The target is a type II toxin-antitoxin system PemK/MazF family toxin from Terriglobia.

Target sequence: MTSPQRGEIWYTKLPTDPPEKGKRPVVIVSVNARNNHPRADTVLVVPLSTSVYKSEVPTHVLLESGQTGLRERSVAKAEDVSAIRKSYLDPARERLRMLSSSQVCELARKVELAMGCLP

Starting minibinder sequence: MEKIEEIEPIPDLKLSFQVLQFVKEKMPEKGIENGTADLSLIKVNGEDYLHIDVFSEKGVMEFALHLKTGELKVLSEEPA

Here is the predicted structure of the unmutated complex.
């Protein structure tokens, strides 16, 4: 039984999604010290959306299908970062890619931007 | 070992990031990088503390912030 690892894409139902919406892809952004630790019941995730608009949103990170292994380009919406119970996550299907360390670090900086913690 | 009498989790993600930033500024020698924090309100010997469980690249650390005095102390450290 494997804990979700930073940069992986997993599936979950977000608390803010309407009841009829199915599970959607999320990127694990919390550090593995948290992801692997028995005292931490949750991990931090950022949802991916295929609703890619032309406007540039400072907390969004555009990900191409080749970077994620998803069929369509996606946007990671850092402002929608959520704490999700590890048990609520479904593993990604085969062919999805793990985000690179630099991609995850960029996304983590956008999370900090969305939280107002950057100087 | 001090005995924790009461535990009330605080699930506020924004507050967790703000408190983590405070800990990083108060104890820069700990070198906390790329971390997350879990917060709880706890009571120890009748006094109120904020329990701060920090998960970072440097390891896992626990802190207690005395809510009346503002004193921050380290409860435990685990290396990564």
């Amino acid at each position: 039984m494997t804990s979700p690892q930073r940069g992986e894409i997993w599936y979950t139902k977000l608390p803010t999604d309407p009841p009829e919406k199915g599970k959607r892809p999320v990127v694990i952004v919390s550090v593995n010290a948290r992801n692997n630790h028995p005292r931490a019941d949750t991990v931090l995730v950022v949802p991916l959306s295929t609703s890619v608009y032309k406007s540039e949103v400072p907390t969004h990170v555009l990900l191409e299908s080749g970077q994620t292994g998803l069929r369509e380009r996606s946007v990671a919406k850092a402002e929608d970062v959520s704490a999700i119970r590890k048990s609520y996550l479904d593993p990604a299907r085969e062919r999805l890619r793990m985000l690179s360390s630099s991609q995850v670090c960029e996304l983590a900086r956008k999370v900090e931007l969305a939280m107002g913690c950057l100087p | 070992m001090e005995k924790i009498e009461e535990i009330e989790p605080i699930p506020d993600l924004k507050l967790s990031f703000q408190v983590l930033q405070f800990v990083k500024e108060k104890m820069p020698e700990k070198g906390i990088e790329n971390g997350t924090a879990d917060l709880s309100l706890i009571k120890v010997n009748g006094e109120d503390y904020l329990h701060i469980d920090v998960f970072s690249e440097k390891g896992v650390m626990e802190f207690a912030l005395h809510l009346k005095t503002g004193e921050l102390k380290v409860l435990s450290e685990e290396p990564a």

Every structure and binding effect described here is a computed prediction, not a measurement.

The first candidate carries F17M, in the binder's first helix, where phenylalanine rests against the target's L44, V111 and M115. It comes out behind in the prediction, so the starting design remains the baseline. Methionine keeps only the M115 contact, which suggests that a flexible chain covers this hydrophobic patch less well than a broad ring.

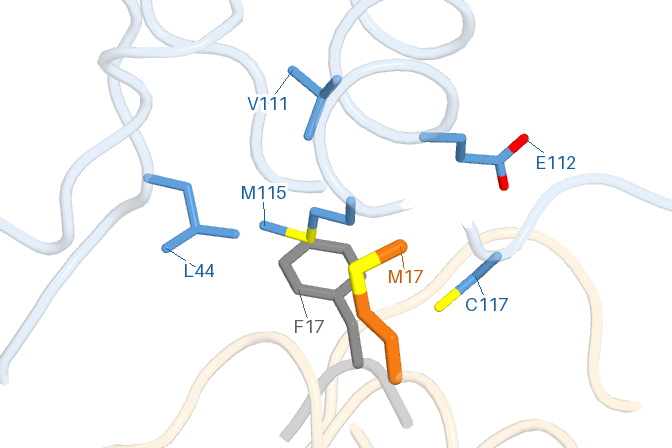
F17M beside target L44, V111, E112, M115 and C117, with the old side chain in gray, the new one in orange and target residues in blue. These views use one predicted model apiece and draw its polar contacts as dashes; the text follows the consensus of the predictions, so the two can differ.

On the same helix, K14R changes a lysine that lies against the target's M115. Predicted affinity decreases. Arginine preserves the positive charge but only grazes M115, so the fit of lysine's hydrocarbon stem may be what counts here.

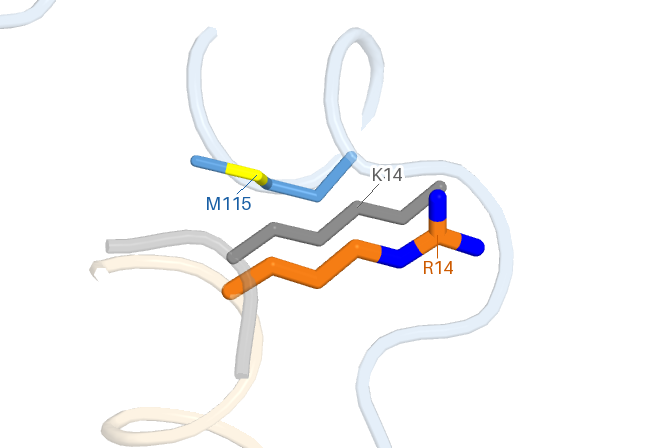
K14R next to target M115.

E78R reverses a charge on the binder's fifth strand, where glutamate hydrogen-bonds to the target's H37 and forms a salt bridge with its R39. The predicted effect is strongly negative. The binder no longer has a reliable placement on the target, plausibly because a long, positive side chain now faces R39.

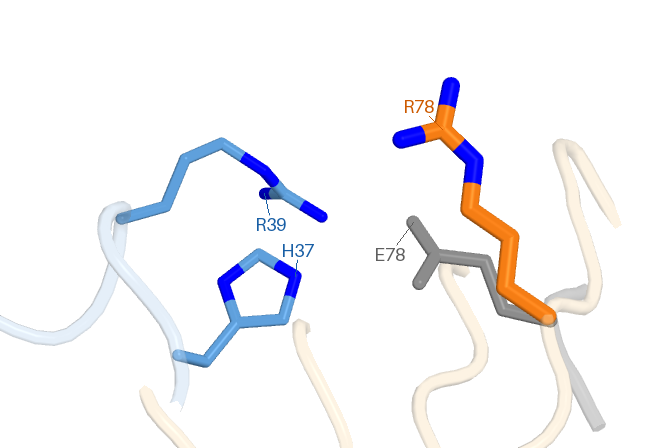
E78R with target H37 and R39.

In the third strand, F55T replaces a ring nestled among the target's A33, R34, H37 and A40. This candidate scores far below the baseline, and how it would dock is uncertain. Threonine is probably too small to fill the space between those residues.

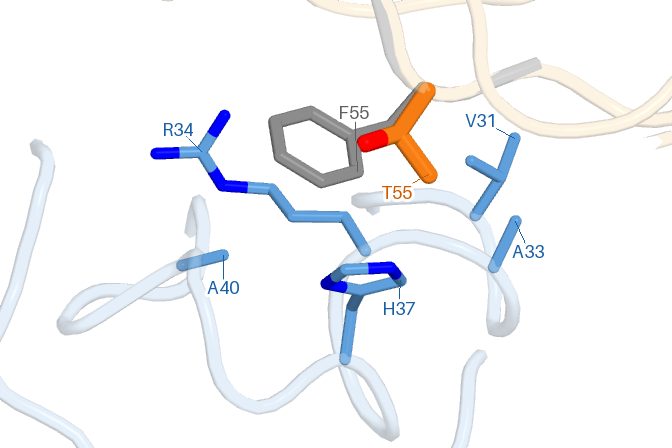
F55T laid onto the earlier design's pose, with target V31, A33, R34, H37 and A40.

E78G removes the binder side chain that reaches the target's H37 and R39. Predicted affinity is about the same, and the baseline keeps its glutamate. Glycine makes no lasting contact, so the hydrogen bond and salt bridge appear dispensable. The trouble with arginine more likely came from what it introduced than from what it removed.

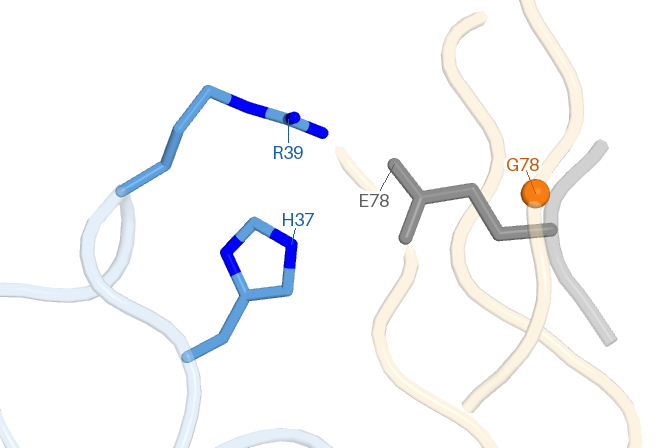
E78G with target H37 and R39.

N34R+D53N alters two binder sites: N34, a loop residue that brushes the target's R6 and V31, and D53, which forms a salt bridge from the third strand to the target's R39. The modelled interaction gets much weaker. The new arginine sits near the similarly charged R6, while N53 has no stable partner. Both added repulsion and lost attraction could contribute, and this candidate cannot separate them.

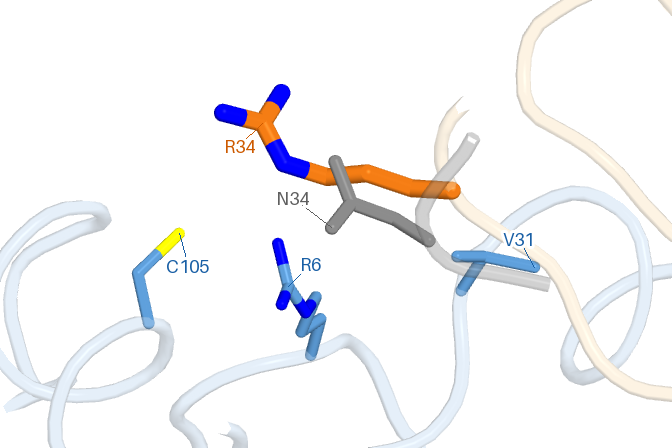
N34R with target R6, V31 and C105.

A37Q enlarges a second-strand alanine that is in faint contact with the target's R34. The candidate comes out far behind in the prediction, with no dependable bound arrangement. Glutamine may need more room than this site offers, although the contacts do not establish that.

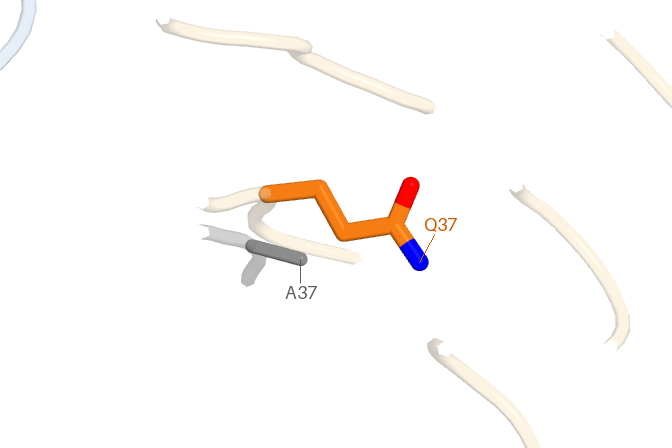
A37Q, with no target residue close enough to be drawn.

The binder's V60, on the fourth strand, leans on the target's H37, and V60D makes it acidic. Predicted affinity decreases sharply, and the binder's position becomes uncertain. Even with the target's R39 nearby, this spot seems to suit a nonpolar group, perhaps because a carboxylate is costly to shield from water.

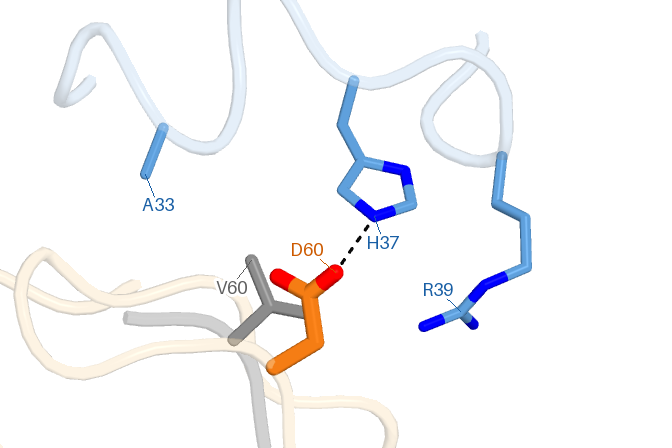
V60D with target A33, H37 and R39.

E78Y puts an aromatic ring in place of the glutamate that pairs with the target's H37 and R39. It scores far below the baseline and yields no convincing docked structure. Since glycine is tolerated while arginine and tyrosine are not, excess bulk is a reasonable explanation for both losses.

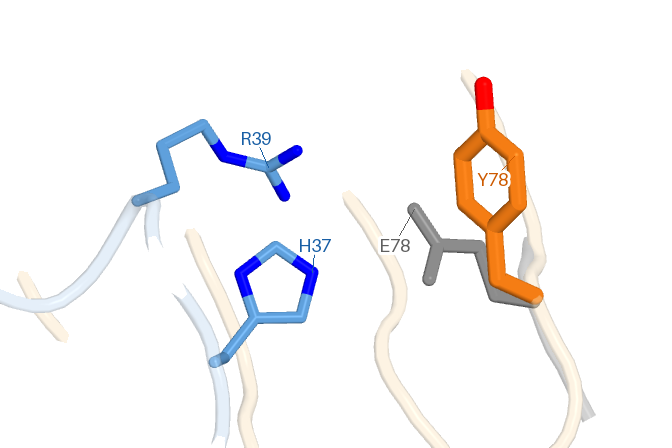
E78Y with target H37 and R39.

S56Y changes a third-strand serine that skims the target's V31 and A33. The predicted effect is roughly neutral, and the mutation is not kept. Tyrosine makes the same marginal contacts, so its extra surface apparently goes unused.

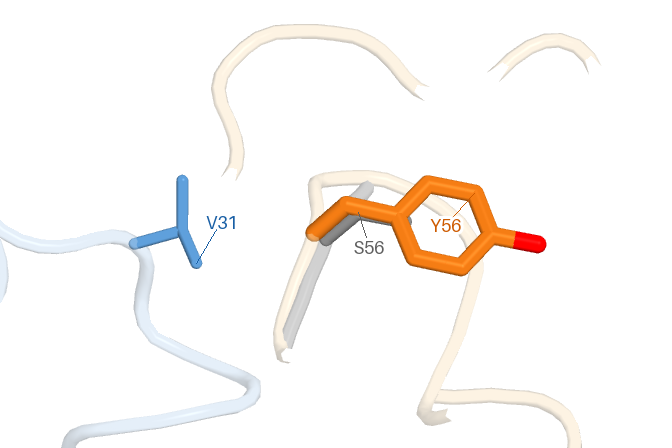
S56Y near target V31.

G31Q adds a side chain to a binder loop position that has no persistent contact with the target. The candidate comes out ahead in the prediction and becomes the baseline. Glutamine does not engage the target either, so the contacts leave the gain unexplained. One possibility is that replacing glycine makes the loop less floppy.

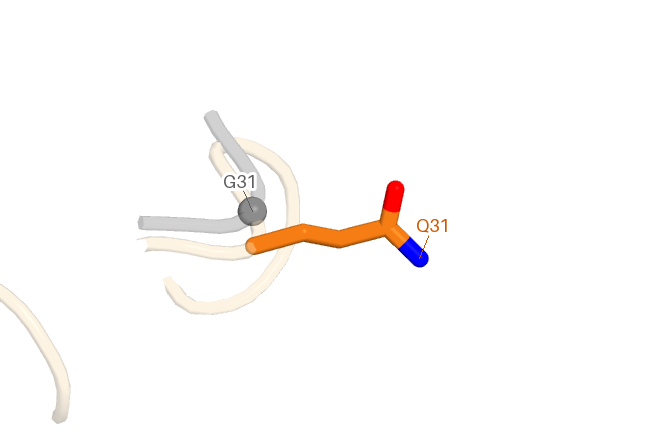
G31Q, with no target residue near enough to show.

With G31Q in place, K14F swaps the lysine lying against the target's M115 for phenylalanine. The modelled interaction gets weaker. The ring still meets M115, while elsewhere binder E62 reaches target R39 and binder N34 loses its contact with target R6. These shifts give no clear cause, but neither replacement tried at position 14 matches lysine.

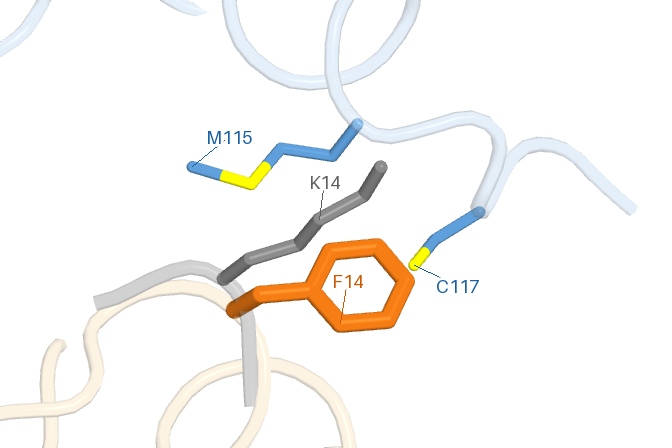
K14F with target M115 and C117.

L13S changes a leucine in the first helix that is tucked against the target's L44, V81, S82 and M115. The predicted effect is large and negative, and no trustworthy binding mode emerges. A small, polar serine presumably leaves this mostly hydrophobic surface uncovered.

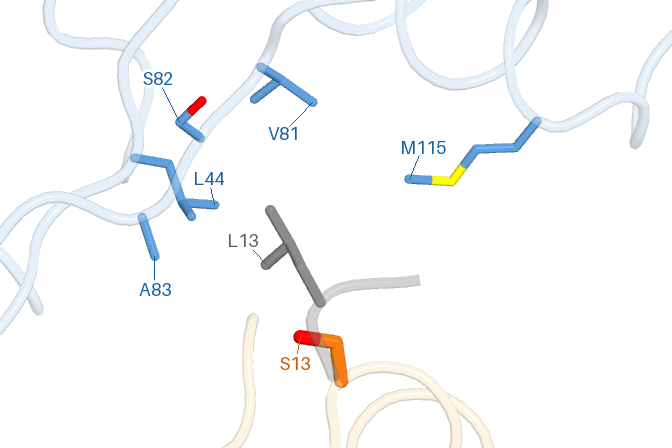
L13S with target L44, V81, S82, A83 and M115.

F17M returns, now on the G31Q baseline, again replacing the ring that contacts the target's L44, V111 and M115. This time it scores far below the baseline. Methionine retains only M115, and other contacts go too: binder L13 with target S82, binder K14 with target M115, and binder N34 with target R6. Binder E62 does gain target R39, but the pattern suggests that the ring helps seat its neighbors on the helix.

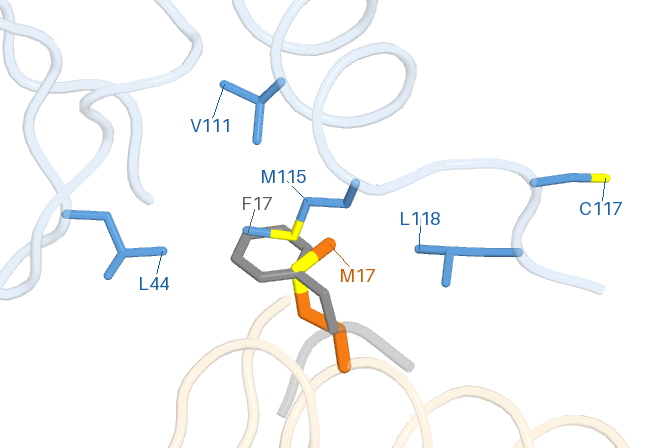
F17M with target L44, V111, M115, C117 and L118.

L20F+Q21H lies farther along that helix, where L20 has no regular target partner and Q21 just reaches the target's C117. Predicted affinity increases, and both mutations join the baseline. H21 hydrogen-bonds to the target's E112 and settles against C117, while F20 still lacks a steady contact. Binder E62 also gains target R39, and binder N34 loses target R6. Histidine's ability to combine packing with hydrogen bonding is a plausible explanation, but neither mutation is tested alone.

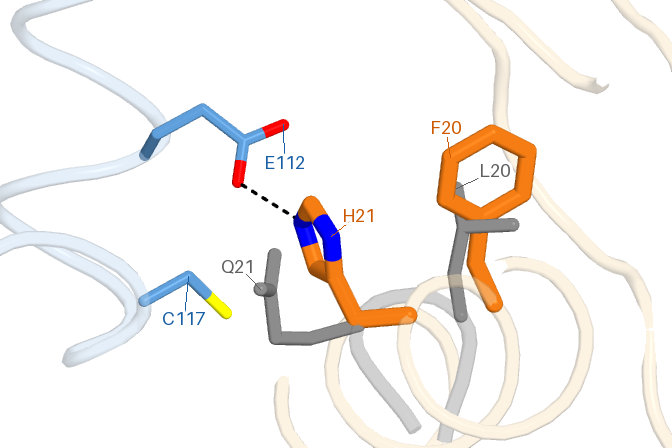
L20F+Q21H with target E112 and C117.

T36D changes a second-strand threonine that hydrogen-bonds to the target's R34 and touches its L44. The modelled interaction gets stronger, so this mutation is carried forward too. Aspartate lies against both residues and forms a salt bridge with R34, and the backbone of binder A37 gains a hydrogen bond to the same arginine. With binder D38 already paired to R34, the added negative charge probably helps hold that side chain in place.

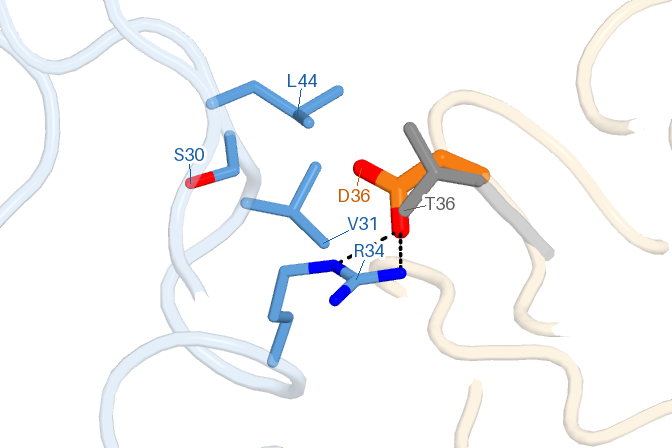
T36D with target S30, V31, R34 and L44.

F55M puts methionine where the binder's ring meets the target's A33, R34, H37 and A40. The candidate comes out far behind in the prediction. Of those contacts only R34 survives, and the binder also loses A37's backbone bond to target R34, E62's contact with target R39 and E78's packing against target H37. Taken with F55T, this suggests the site needs the ring's size and shape as well as its hydrophobicity.

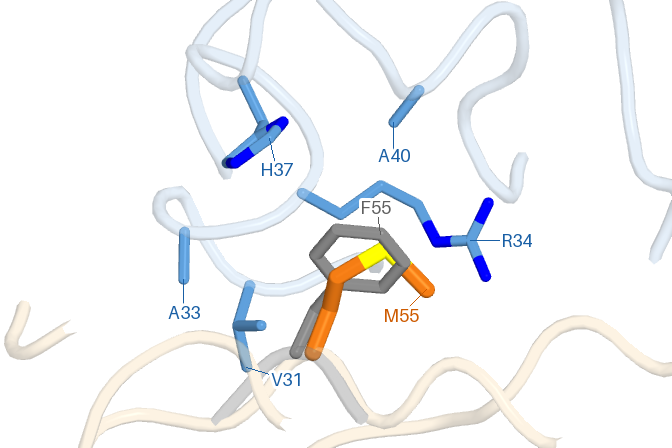
F55M with target V31, A33, R34, H37 and A40.

F17A trims away a ring that, in the current baseline, touches the target's L44, V111, E112 and M115. Predicted affinity decreases. Alanine makes only glancing contact with the target's M115 and C117. Binder L13 picks up M115, but binder A37 loses its bond to target R34. A methyl group is probably too short to cover the patch.

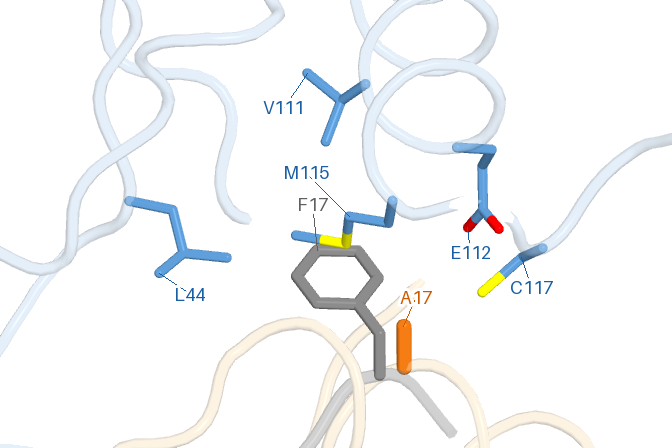
F17A with target L44, V111, E112, M115 and C117.

F17R replaces the same ring, set against the target's L44, V111, E112 and M115, with a charged side chain. The predicted effect is negative. Arginine forms a salt bridge with E112 and keeps M115, but gives up L44 and V111. Binder L13 trades L44 for M115, and binder A37 again loses its backbone bond. The new charge pair apparently cannot repay the lost hydrophobic packing.

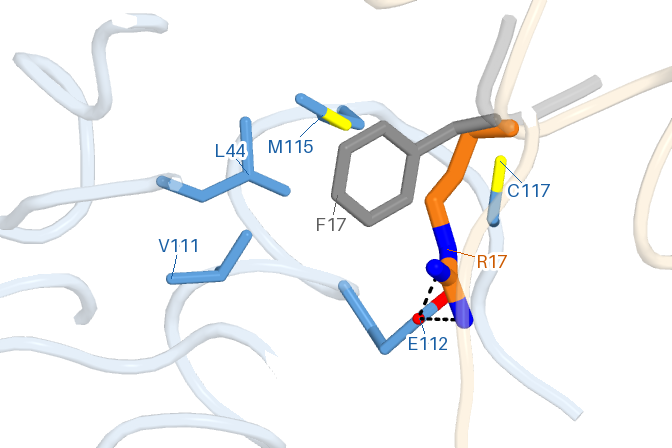
F17R with target L44, V111, E112, M115 and C117.

The best design overall carries G31Q+L20F+Q21H+T36D. It comes out far ahead of the starting design in the prediction, and its interface is modelled with confidence.

Final sequence: MEKIEEIEPIPDLKLSFQVFHFVKEKMPEKQIENGDADLSLIKVNGEDYLHIDVFSEKGVMEFALHLKTGELKVLSEEPA

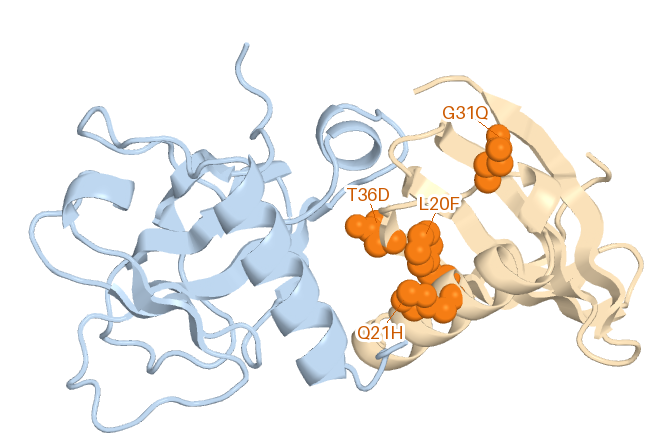
The whole final complex, with the target in pale blue, the binder in pale orange and side chains that differ from the start as orange spheres.

For this target, the predictions favor a binder that lays large hydrophobic side chains on two surfaces. From the helix, L13 and F17 cover the target's L44, V81, S82, V111 and M115, with lysine preferred at position 14 alongside. From the strands, F55 fits among the target's A33, R34, H37 and A40, supported by the nonpolar V60. Phenylalanine beats every alternative tried at positions 17 and 55, including methionine.

Around these anchors, the predictions favor acidic side chains facing the target's arginines. Binder D36 and D38 pair with target R34, binder D53 and E78 with target R39, and binder E57 with target R6, although E78 appears dispensable and D38 and E57 are untested. Binder H21, which reaches the target's E112 and C117, is favored in combination with F20, and Q31 helps without a steady contact.

The changes to avoid, by the same predictions, are shrinking binder L13, replacing either anchoring phenylalanine, putting an acid at position 60, and adding bulk at 37 or 78. They also argue against placing a positive charge near the target's R6 while removing the acid at binder position 53.